Design review of a minibinder against RNA-binding protein Luc7-like 1

The target is Luc7-like 1 from Bilateria, possibly one domain of the full protein: MDLGECPKIHELALRADYEQAAKERDYGYVVDALQHLETFIADCDRKTELAKRRLKETQEELSEEAAAKAEVIHRLGEQIGTKLAHAENVGAEGNVEESLKLMDEVDRLKKEKSTVEIEYRNSMPASSYQQQKLRVCEVCSAYLGIHDNDRRLADHFGGKLHLGFIIIREKLEELIKQVEERKAQREREVEEREKERMVREKERVELERGQEEERRKEREQRSRSQSNKRRRGSRERERRGSRERRGSRERRRRSRSHSRSRRHRWVEDVGCRGHVSCTYSKALVK

The starting design is a minibinder of 90 residues: SHDDFYEDLEDLEDFFSSLLSLMAVLFGRSGDADFEEAIEEFIRNFEALVEEFENADSDNELERMRAAQDAENSLFEEALSFLIPALDGS

In silico complex, binder last:
Amino acid sequence: MDLGECPKIHELALRADYEQAAKERDYGYVVDALQHLETFIADCDRKTELAKRRLKETQEELSEEAAAKAEVIHRLGEQIGTKLAHAENVGAEGNVEESLKLMDEVDRLKKEKSTVEIEYRNSMPASSYQQQKLRVCEVCSAYLGIHDNDRRLADHFGGKLHLGFIIIREKLEELIKQVEERKAQREREVEEREKERMVREKERVELERGQEEERRKEREQRSRSQSNKRRRGSRERERRGSRERRGSRERRRRSRSHSRSRRHRWVEDVGCRGHVSCTYSKALVK
Amino acid sequence: SHDDFYEDLEDLEDFFSSLLSLMAVLFGRSGDADFEEAIEEFIRNFEALVEEFENADSDNELERMRAAQDAENSLFEEALSFLIPALDGS
Repeated sequence: MDLGECPKIHELALRADYEQAAKERDYGYVVDALQHLETFIADCDRKTELAKRRLKETQEELSEEAAAKAEVIHRLGEQIGTKLAHAENVGAEGNVEESLKLMDEVDRLKKEKSTVEIEYRNSMPASSYQQQKLRVCEVCSAYLGIHDNDRRLADHFGGKLHLGFIIIREKLEELIKQVEERKAQREREVEEREKERMVREKERVELERGQEEERRKEREQRSRSQSNKRRRGSRERERRGSRERRGSRERRRRSRSHSRSRRHRWVEDVGCRGHVSCTYSKALVK
Repeated sequence: SHDDFYEDLEDLEDFFSSLLSLMAVLFGRSGDADFEEAIEEFIRNFEALVEEFENADSDNELERMRAAQDAENSLFEEALSFLIPALDGS
């Protein structure tokens, strides 16, 4: 029985089971990381909305006209700060041509912003214009002032905090994708194992049916052989025909061994989260 | 006002709790001693920040709001220097 494939098949099956268990542990870690990252980002977004609410309660409301111009000023300021930080980075890397191109774009944006700033100033009394108007960065919750200079804008949009939150928000999207892809792969793998099991079960049932048919034919052949050897005393043997009925009952009891529930499905959504976070939560509440 | 203070503290505690939970999950996977030390240092800095909020007083509400946010952001800038490498390693 040593066809090298028989031992190899058993070893491959054991190795596949071991590797599947390792994949399930890795998947559990990724799902746990996704859940905690989602909670953190949701809390960041709630913090942003609370900051916006406080600004609305604290600073003077602008007229509809002035508010529209303030929004344009803020949007242009964001573009200026982002491009200025980028120009500084590529210039420091030695790419002077790209840096100068970005600076030309910054100069264009600064002229456009200056035009809108004149309109904004003209839309309100001088005392209202002098007030710093803040808005909240949607990425990192920092306050941005309408009168912030280009350097402050560049320090924000090229800063570690702002860029760090961009990276974290992008990682969230990546983890969502990973979890969805792994879930689909698991479903396909489970379906394939179920199909293989069903095929093996059908093959086993067919083999047992064939073996049972061969045993039945052998019993029938023996009965004919014994009947031919006897004279015509077959009437005594017909009284014993009840034994053939008993054999049928034994065959029925064997057929019951195949029934089992197929509703056993592992619930792989194991919530291993919370053991450590519960401990930390207690520490925070003190 | 007092209502503003308690609302700020509750929000900060919730935000910090979710951050600590994320760091704990990532730490459990790495086992890096520097990461454990970073978590402990972050907890100490958070506790100091909470004490500043409890003792803080300011005449200008808008300046206070901006200063408080800047202090929180400085704390999270430190935390991000540990979180980002850990997330890339997962």

The site includes a long helical stretch of the target, from Y29 to T58, where L37 and F40 lie near the charged D43, R46, K47 and R54. Binder helix 1 runs along this stretch. Binder helix 3 meets its far end, crosses the target's strand residues around Y143, and continues along another target helix from K160 to K171. All structures here are computed, and every verdict on binding comes from a prediction rather than a measurement.

Each mutant is built on and compared with the current lead, initially the starting design. The first is F15→Y in helix 1, where the phenylalanine rests against target F40, D43, C44 and K47. Following this substitution, the complex shows essentially unchanged predicted binding, and the lead stays. Tyrosine keeps the same neighbours, while binder Q69 loses its hydrogen bond to target K47. The added hydroxyl seems to fit without offering anything useful.

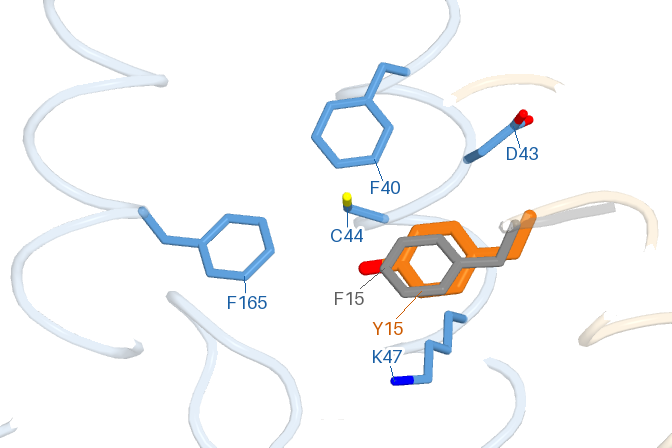
F15→Y, with the old side chain in gray, the new one in orange, and target F40, D43, C44, K47 and F165 in blue. Here and below, any dashes link polar atoms that lie close in one sampled model; the description keeps to bonds found in a majority of the models.

S17→A changes a helix 1 serine that only grazes target S281 and L284. When it is modelled, the complex is about as stable as before, and the substitution is not kept. Alanine makes no lasting contact, and binder V25 slips off target A33. The serine hydroxyl probably contributes little at this edge of the interface.

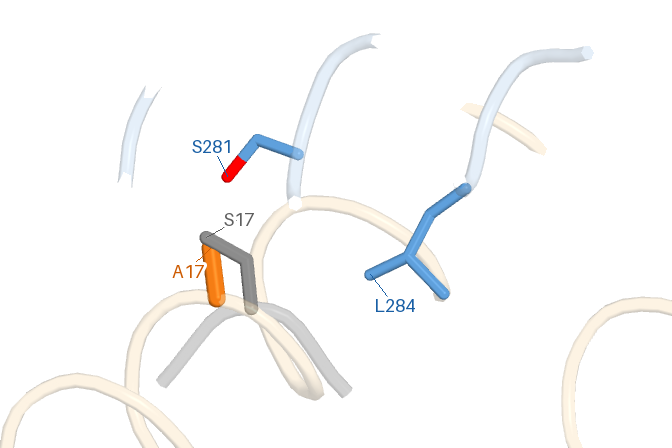
S17→A beside target S281 and L284.

E47→Q + D88→E combines a helix 2 position that has no regular target partner with a helix 3 aspartate that brushes target K171. If the binder takes on both, its engagement is predicted to be preserved, so the lead is unchanged. Q47 stays clear of the target, E88 lightly meets target I167, and binder V25 again leaves target A33. Neither position appears to bear much load here.

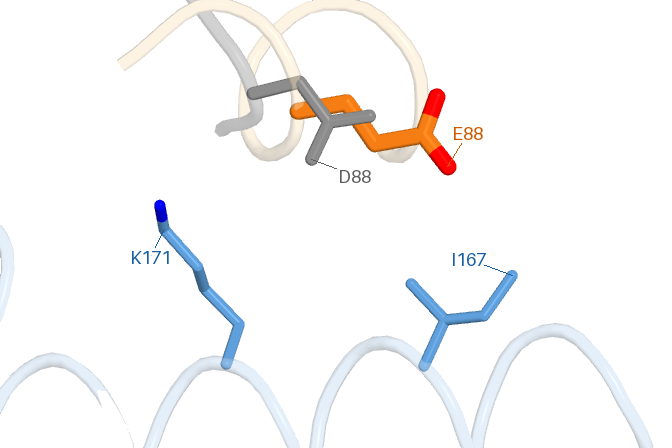
D88→E near target I167 and K171.

L22→F + I84→L alters both contacting helices. Binder L22 in helix 1 nestles against target H36, L37 and F40, and binder I84 in helix 3 lies on target G164 and I167. The pair weakens predicted binding and is dropped. F22 retains the leucine's partners, but L84 keeps only I167. Binder F76 gains target L161, while binder V25 loses target D32 and A33 and binder L80 loses target F165. A bulkier ring or altered branching could disturb the neighbouring packing, but this mutant cannot separate the two.

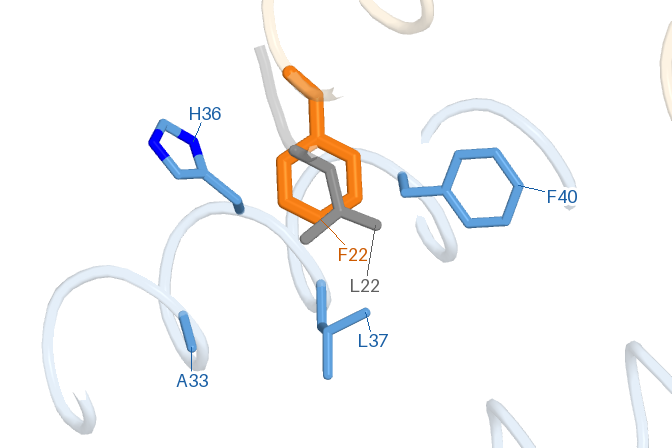
L22→F among target A33, H36, L37 and F40.

L22→M changes that same leucine alone, at its seat against target H36, L37 and F40. Following the substitution, the complex shows impaired binding in the prediction, and leucine stays. Methionine reaches the same residues and binder F76 picks up target F40, but binder M65 loses target T58 and binder Q69 loses its hydrogen bond to target K47. Hydrophobicity alone seems insufficient at position 22, where leucine's compact, branched shape may fit better than a flexible chain.

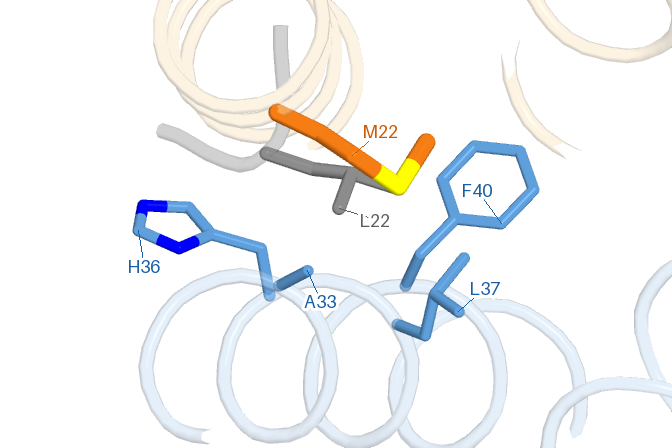
L22→M among target A33, H36, L37 and F40.

S21→Y + L22→I replaces adjacent helix 1 residues: a serine that skims target H36 and S277, and the leucine against target H36, L37 and F40. When the pair is modelled, the complex is destabilized, and the current lead stands. The binder shifts, with Y21 against target Y280 and I22 against target D32 and H36, away from L37 and F40. Binder F76 gains target F40 and F165, but binder F15 loses target C44. The result fits a preference for leucine at 22, although the large tyrosine could also be responsible.

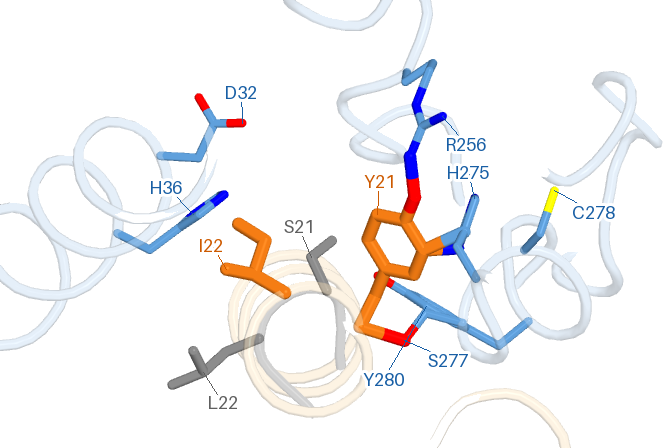
S21→Y + L22→I, with the old binder laid onto the new pose, near target D32, H36, S277 and Y280.

E7→H + E77→W removes two glutamates. Binder E7 in helix 1 has no settled contact, and binder E77 in helix 3 leans on target K160. With both substitutions, engagement is expected to be severely impaired, and neither is kept. The mutant cannot be placed reliably on the target, so there are no new contacts to interpret. Exchanging an acid beside a lysine for a bulky indole may be costly, as may losing negative charge near a basic site, but neither is tested alone.

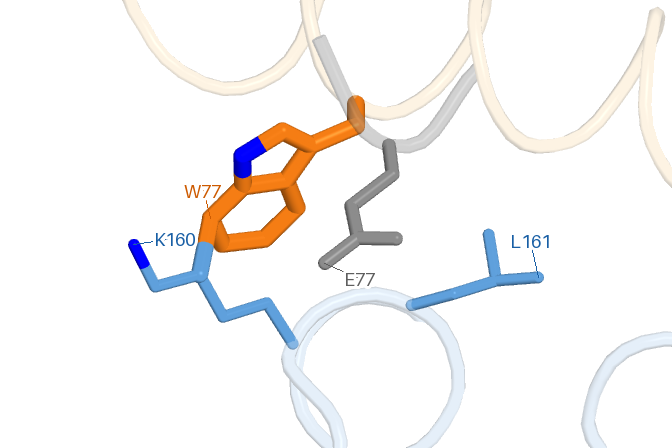
E77→W beside target K160 and L161.

D14→S shortens a helix 1 aspartate at the fringe of target D43 and R46. It leaves predicted binding about as it is, and the lead does not change. Serine has the same faint contacts, and binder V25 loses target A33. With both an acid and a base nearby, the aspartate's charge may bring little net benefit.

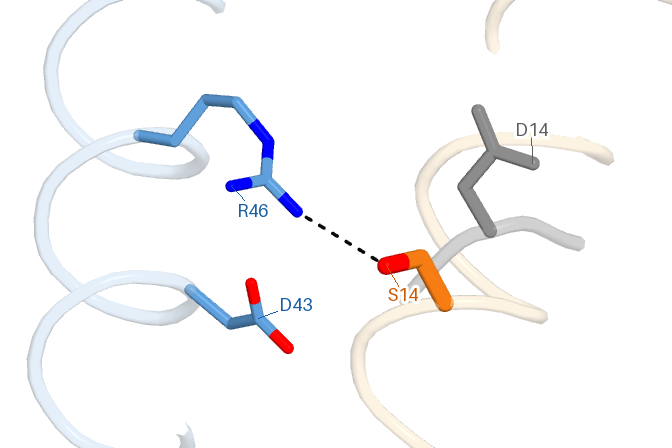
D14→S near target D43 and R46.

F15→M returns to the helix 1 ring set against target F40, D43, C44 and K47. Following this substitution, the complex shows greatly improved predicted binding, and the mutant becomes the current lead. Methionine keeps all those partners. Along helix 1, binder E7 gains a salt bridge to target R54, binder D11 meets target K47, and binder L22 reaches target A33. In helix 3, E61 and L62 release target T58, and M65 releases target R54. A slimmer, flexible side chain plausibly lets helix 1 settle in a way that neither phenylalanine nor tyrosine allows.

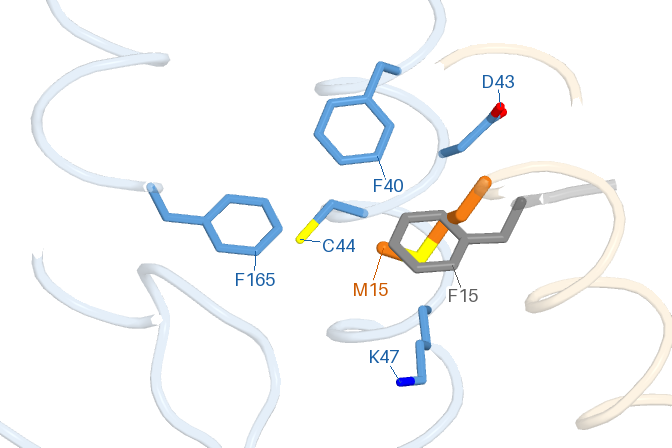
F15→M among target F40, D43, C44, K47 and F165.

V25→Q changes a helix 1 valine that sits against target D32 in the new lead. When it is modelled, the complex is strongly destabilized, so valine is retained. Glutamine contacts target H36 instead. Binder D11, M15 and L22 lose target K47, F40 and A33 respectively, while helix 3 regains target T58. The longer polar side chain appears to undo much of the seating that came with M15.

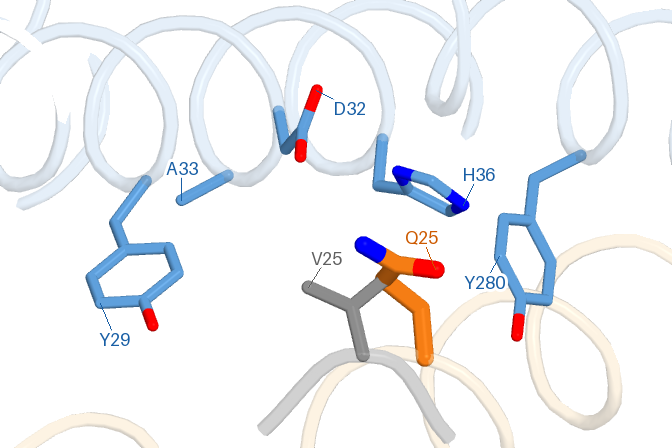
V25→Q near target Y29, D32, A33, H36 and Y280.

L83→I moves the branch point of a helix 3 residue that now only just reaches target I168. If the binder takes it on, its engagement is predicted to be enhanced, and this becomes the current lead, with M15 carried along. I83 has no persistent target contact, though binder Q69 gains packing against target Y143. The local contacts do not explain the gain; an indirect effect on how helix 3 sits is possible.

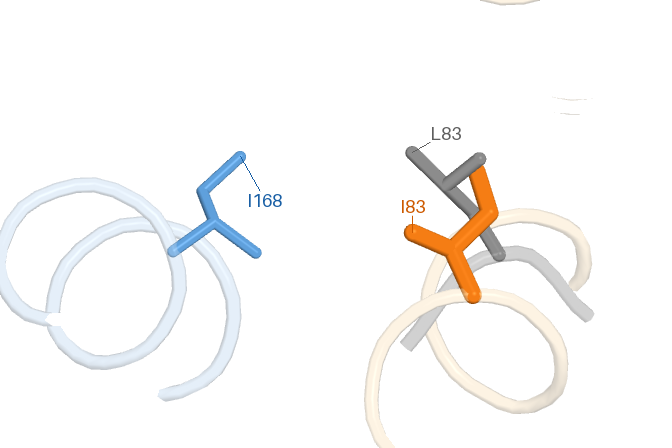
L83→I beside target I168.

F46→L shrinks a helix 2 residue whose ring lies against target Y280. The substitution sharply weakens computed binding and is discarded. Leucine makes no stable contact and the binder moves, losing the salt bridge from its E7 to target R54 and the contact from its D11 to target K47. The ring probably steadies the whole arrangement, through aromatic packing with the target, support of the binder's own core, or both.

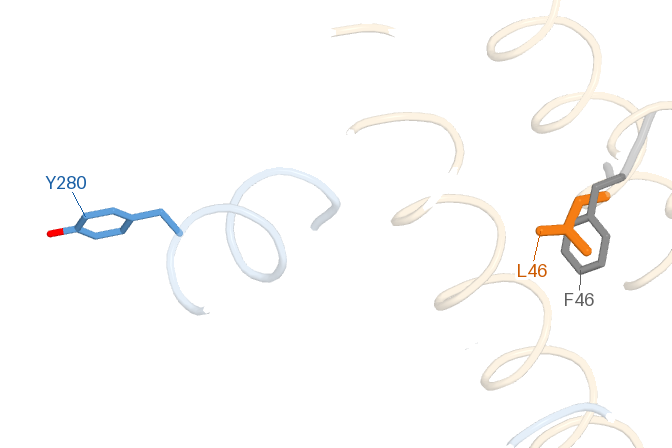
F46→L beside target Y280.

L20→V affects a helix 1 leucine with no consistent target contact in the current lead. Following the change, the complex shows impaired predicted binding, and leucine stays. Valine grazes target V276, while binder L22 loses target A33 and binder F76 loses target F40. Valine is smaller and less favorable in a helix, so the cost may arise within the binder and spread to the interface.

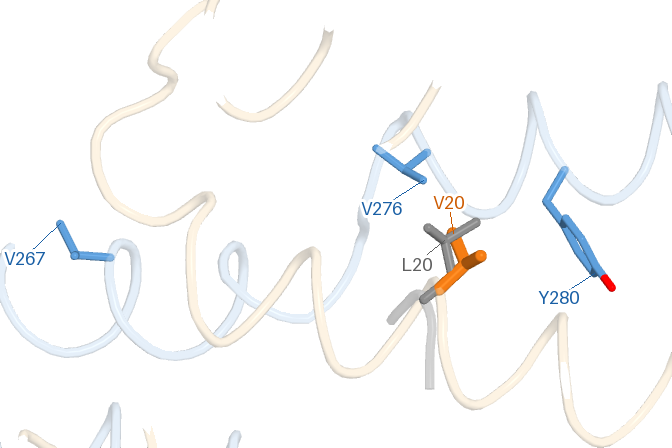
L20→V near target V267, V276 and Y280.

R29→Y + D88→N removes two charges. Binder R29 in helix 1 lies against target Y29, and binder D88 in helix 3 now forms a salt bridge with target K171. When the pair is modelled, the stability of the complex is largely unaffected, and the lead is retained. In a shifted pose, the new tyrosine contacts target Y29 and hydrogen bonds to its backbone, while N88 scarcely reaches target K171. Binder L20 and L26 gain target L284 and Y29 respectively, but binder Q69 lets go of target Y143. The gains and losses may roughly cancel.

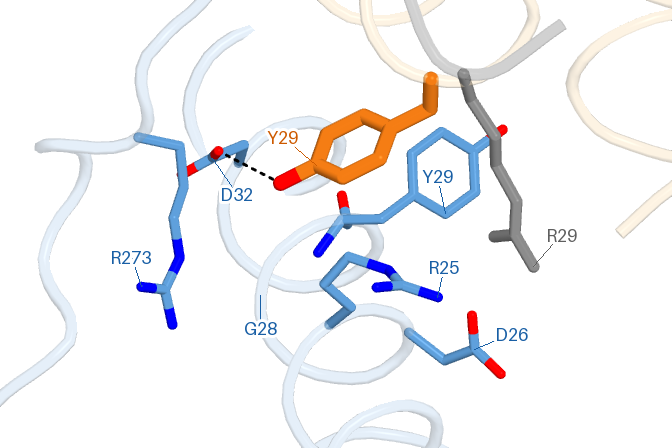
Binder R29→Y near target R25, D26, Y29, D32 and R273.

Q69→L replaces a helix 3 glutamine that fits against target A142 and Y143 and hydrogen bonds to the Y143 backbone. If the binder takes on leucine here, its engagement is expected to be badly impaired, and the mutant is set aside. No dependable bound arrangement emerges. Leucine's side chain cannot hydrogen bond, so it likely leaves the polar backbone of the target strand without a partner.

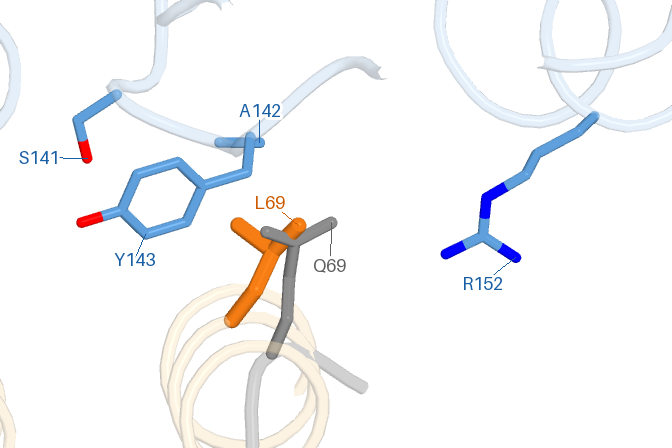
Q69→L, with the mutant laid onto the earlier design's pose, near target S141, A142, Y143 and R152.

Q69→N + L80→I changes the same glutamine, bonded to target Y143, together with a helix 3 leucine that covers target G164, F165 and I168. The pair strengthens predicted binding and becomes the current lead. N69 hydrogen bonds to the backbones of both target S141 and Y143 while staying against A142 and Y143, and I80 keeps the leucine's partners. The binder repositions: its D4 gains a salt bridge and a backbone hydrogen bond with target R54, as its D11 gives up target R54 and K47. The shorter amide may suit the strand better, but neither substitution can be credited alone.

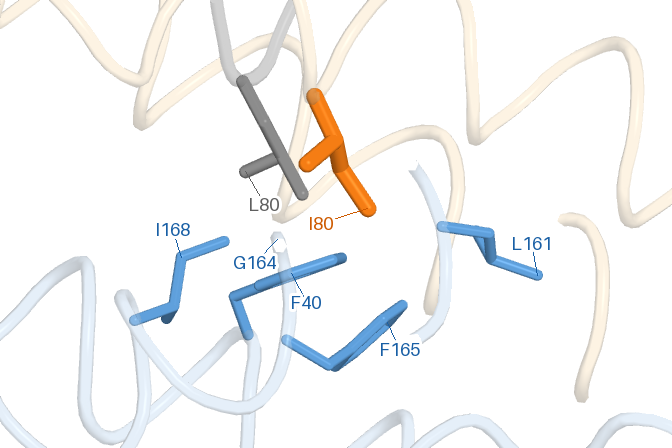
L80→I among target F40, L161, G164, F165 and I168.

The best design overall carries F15→M + Q69→N + L80→I + L83→I. Its interface is modelled with confidence, and its predicted binding is far better than that of the start. Its sequence is: SHDDFYEDLEDLEDMFSSLLSLMAVLFGRSGDADFEEAIEEFIRNFEALVEEFENADSDNELERMRAANDAENSLFEEAISFIIPALDGS

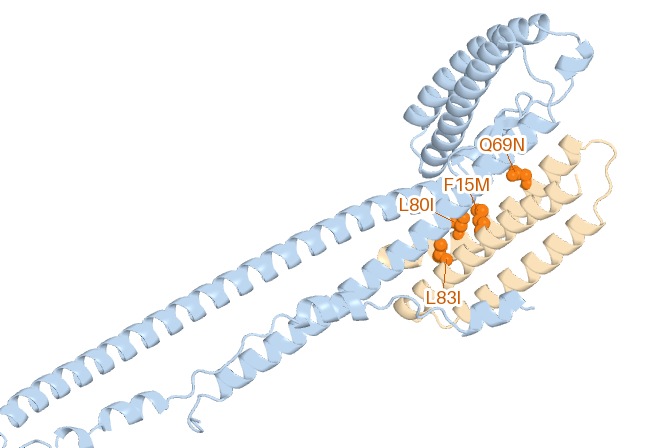
The whole final complex, with the target in pale blue, the binder in pale orange, and the side chains that differ from the start as orange spheres.

Along binder helix 1, the predictions favor acidic residues followed by closely fitted nonpolar ones. Binder D4, E7, D8, D11 and D14 form salt bridges across target R46, R53 and R54, although D14 was dispensable in the starting design. At binder position 15, facing target F40, C44, K47 and F165, methionine is much preferred to either aromatic residue tried. Leucine fares best at binder 22, against target H36 and L37, and valine does far better than glutamine at binder 25.

On binder helix 3, the predictions favor an amide at 69 that can hydrogen bond to the target strand, with asparagine doing best when accompanied by isoleucine at 80. Aliphatic side chains at binder 80, 84 and 87 cover the target surface from G164 to I168, while binder R66, D70 and E72 pair with target D148, R152 and K47 respectively. Supporting positions matter too: the predictions favor L20, F46 and I83 in the binder, even though their target contacts are intermittent or absent. They argue against leucine at 69, smaller side chains at 20 or 46, and the combination E7→H + E77→W.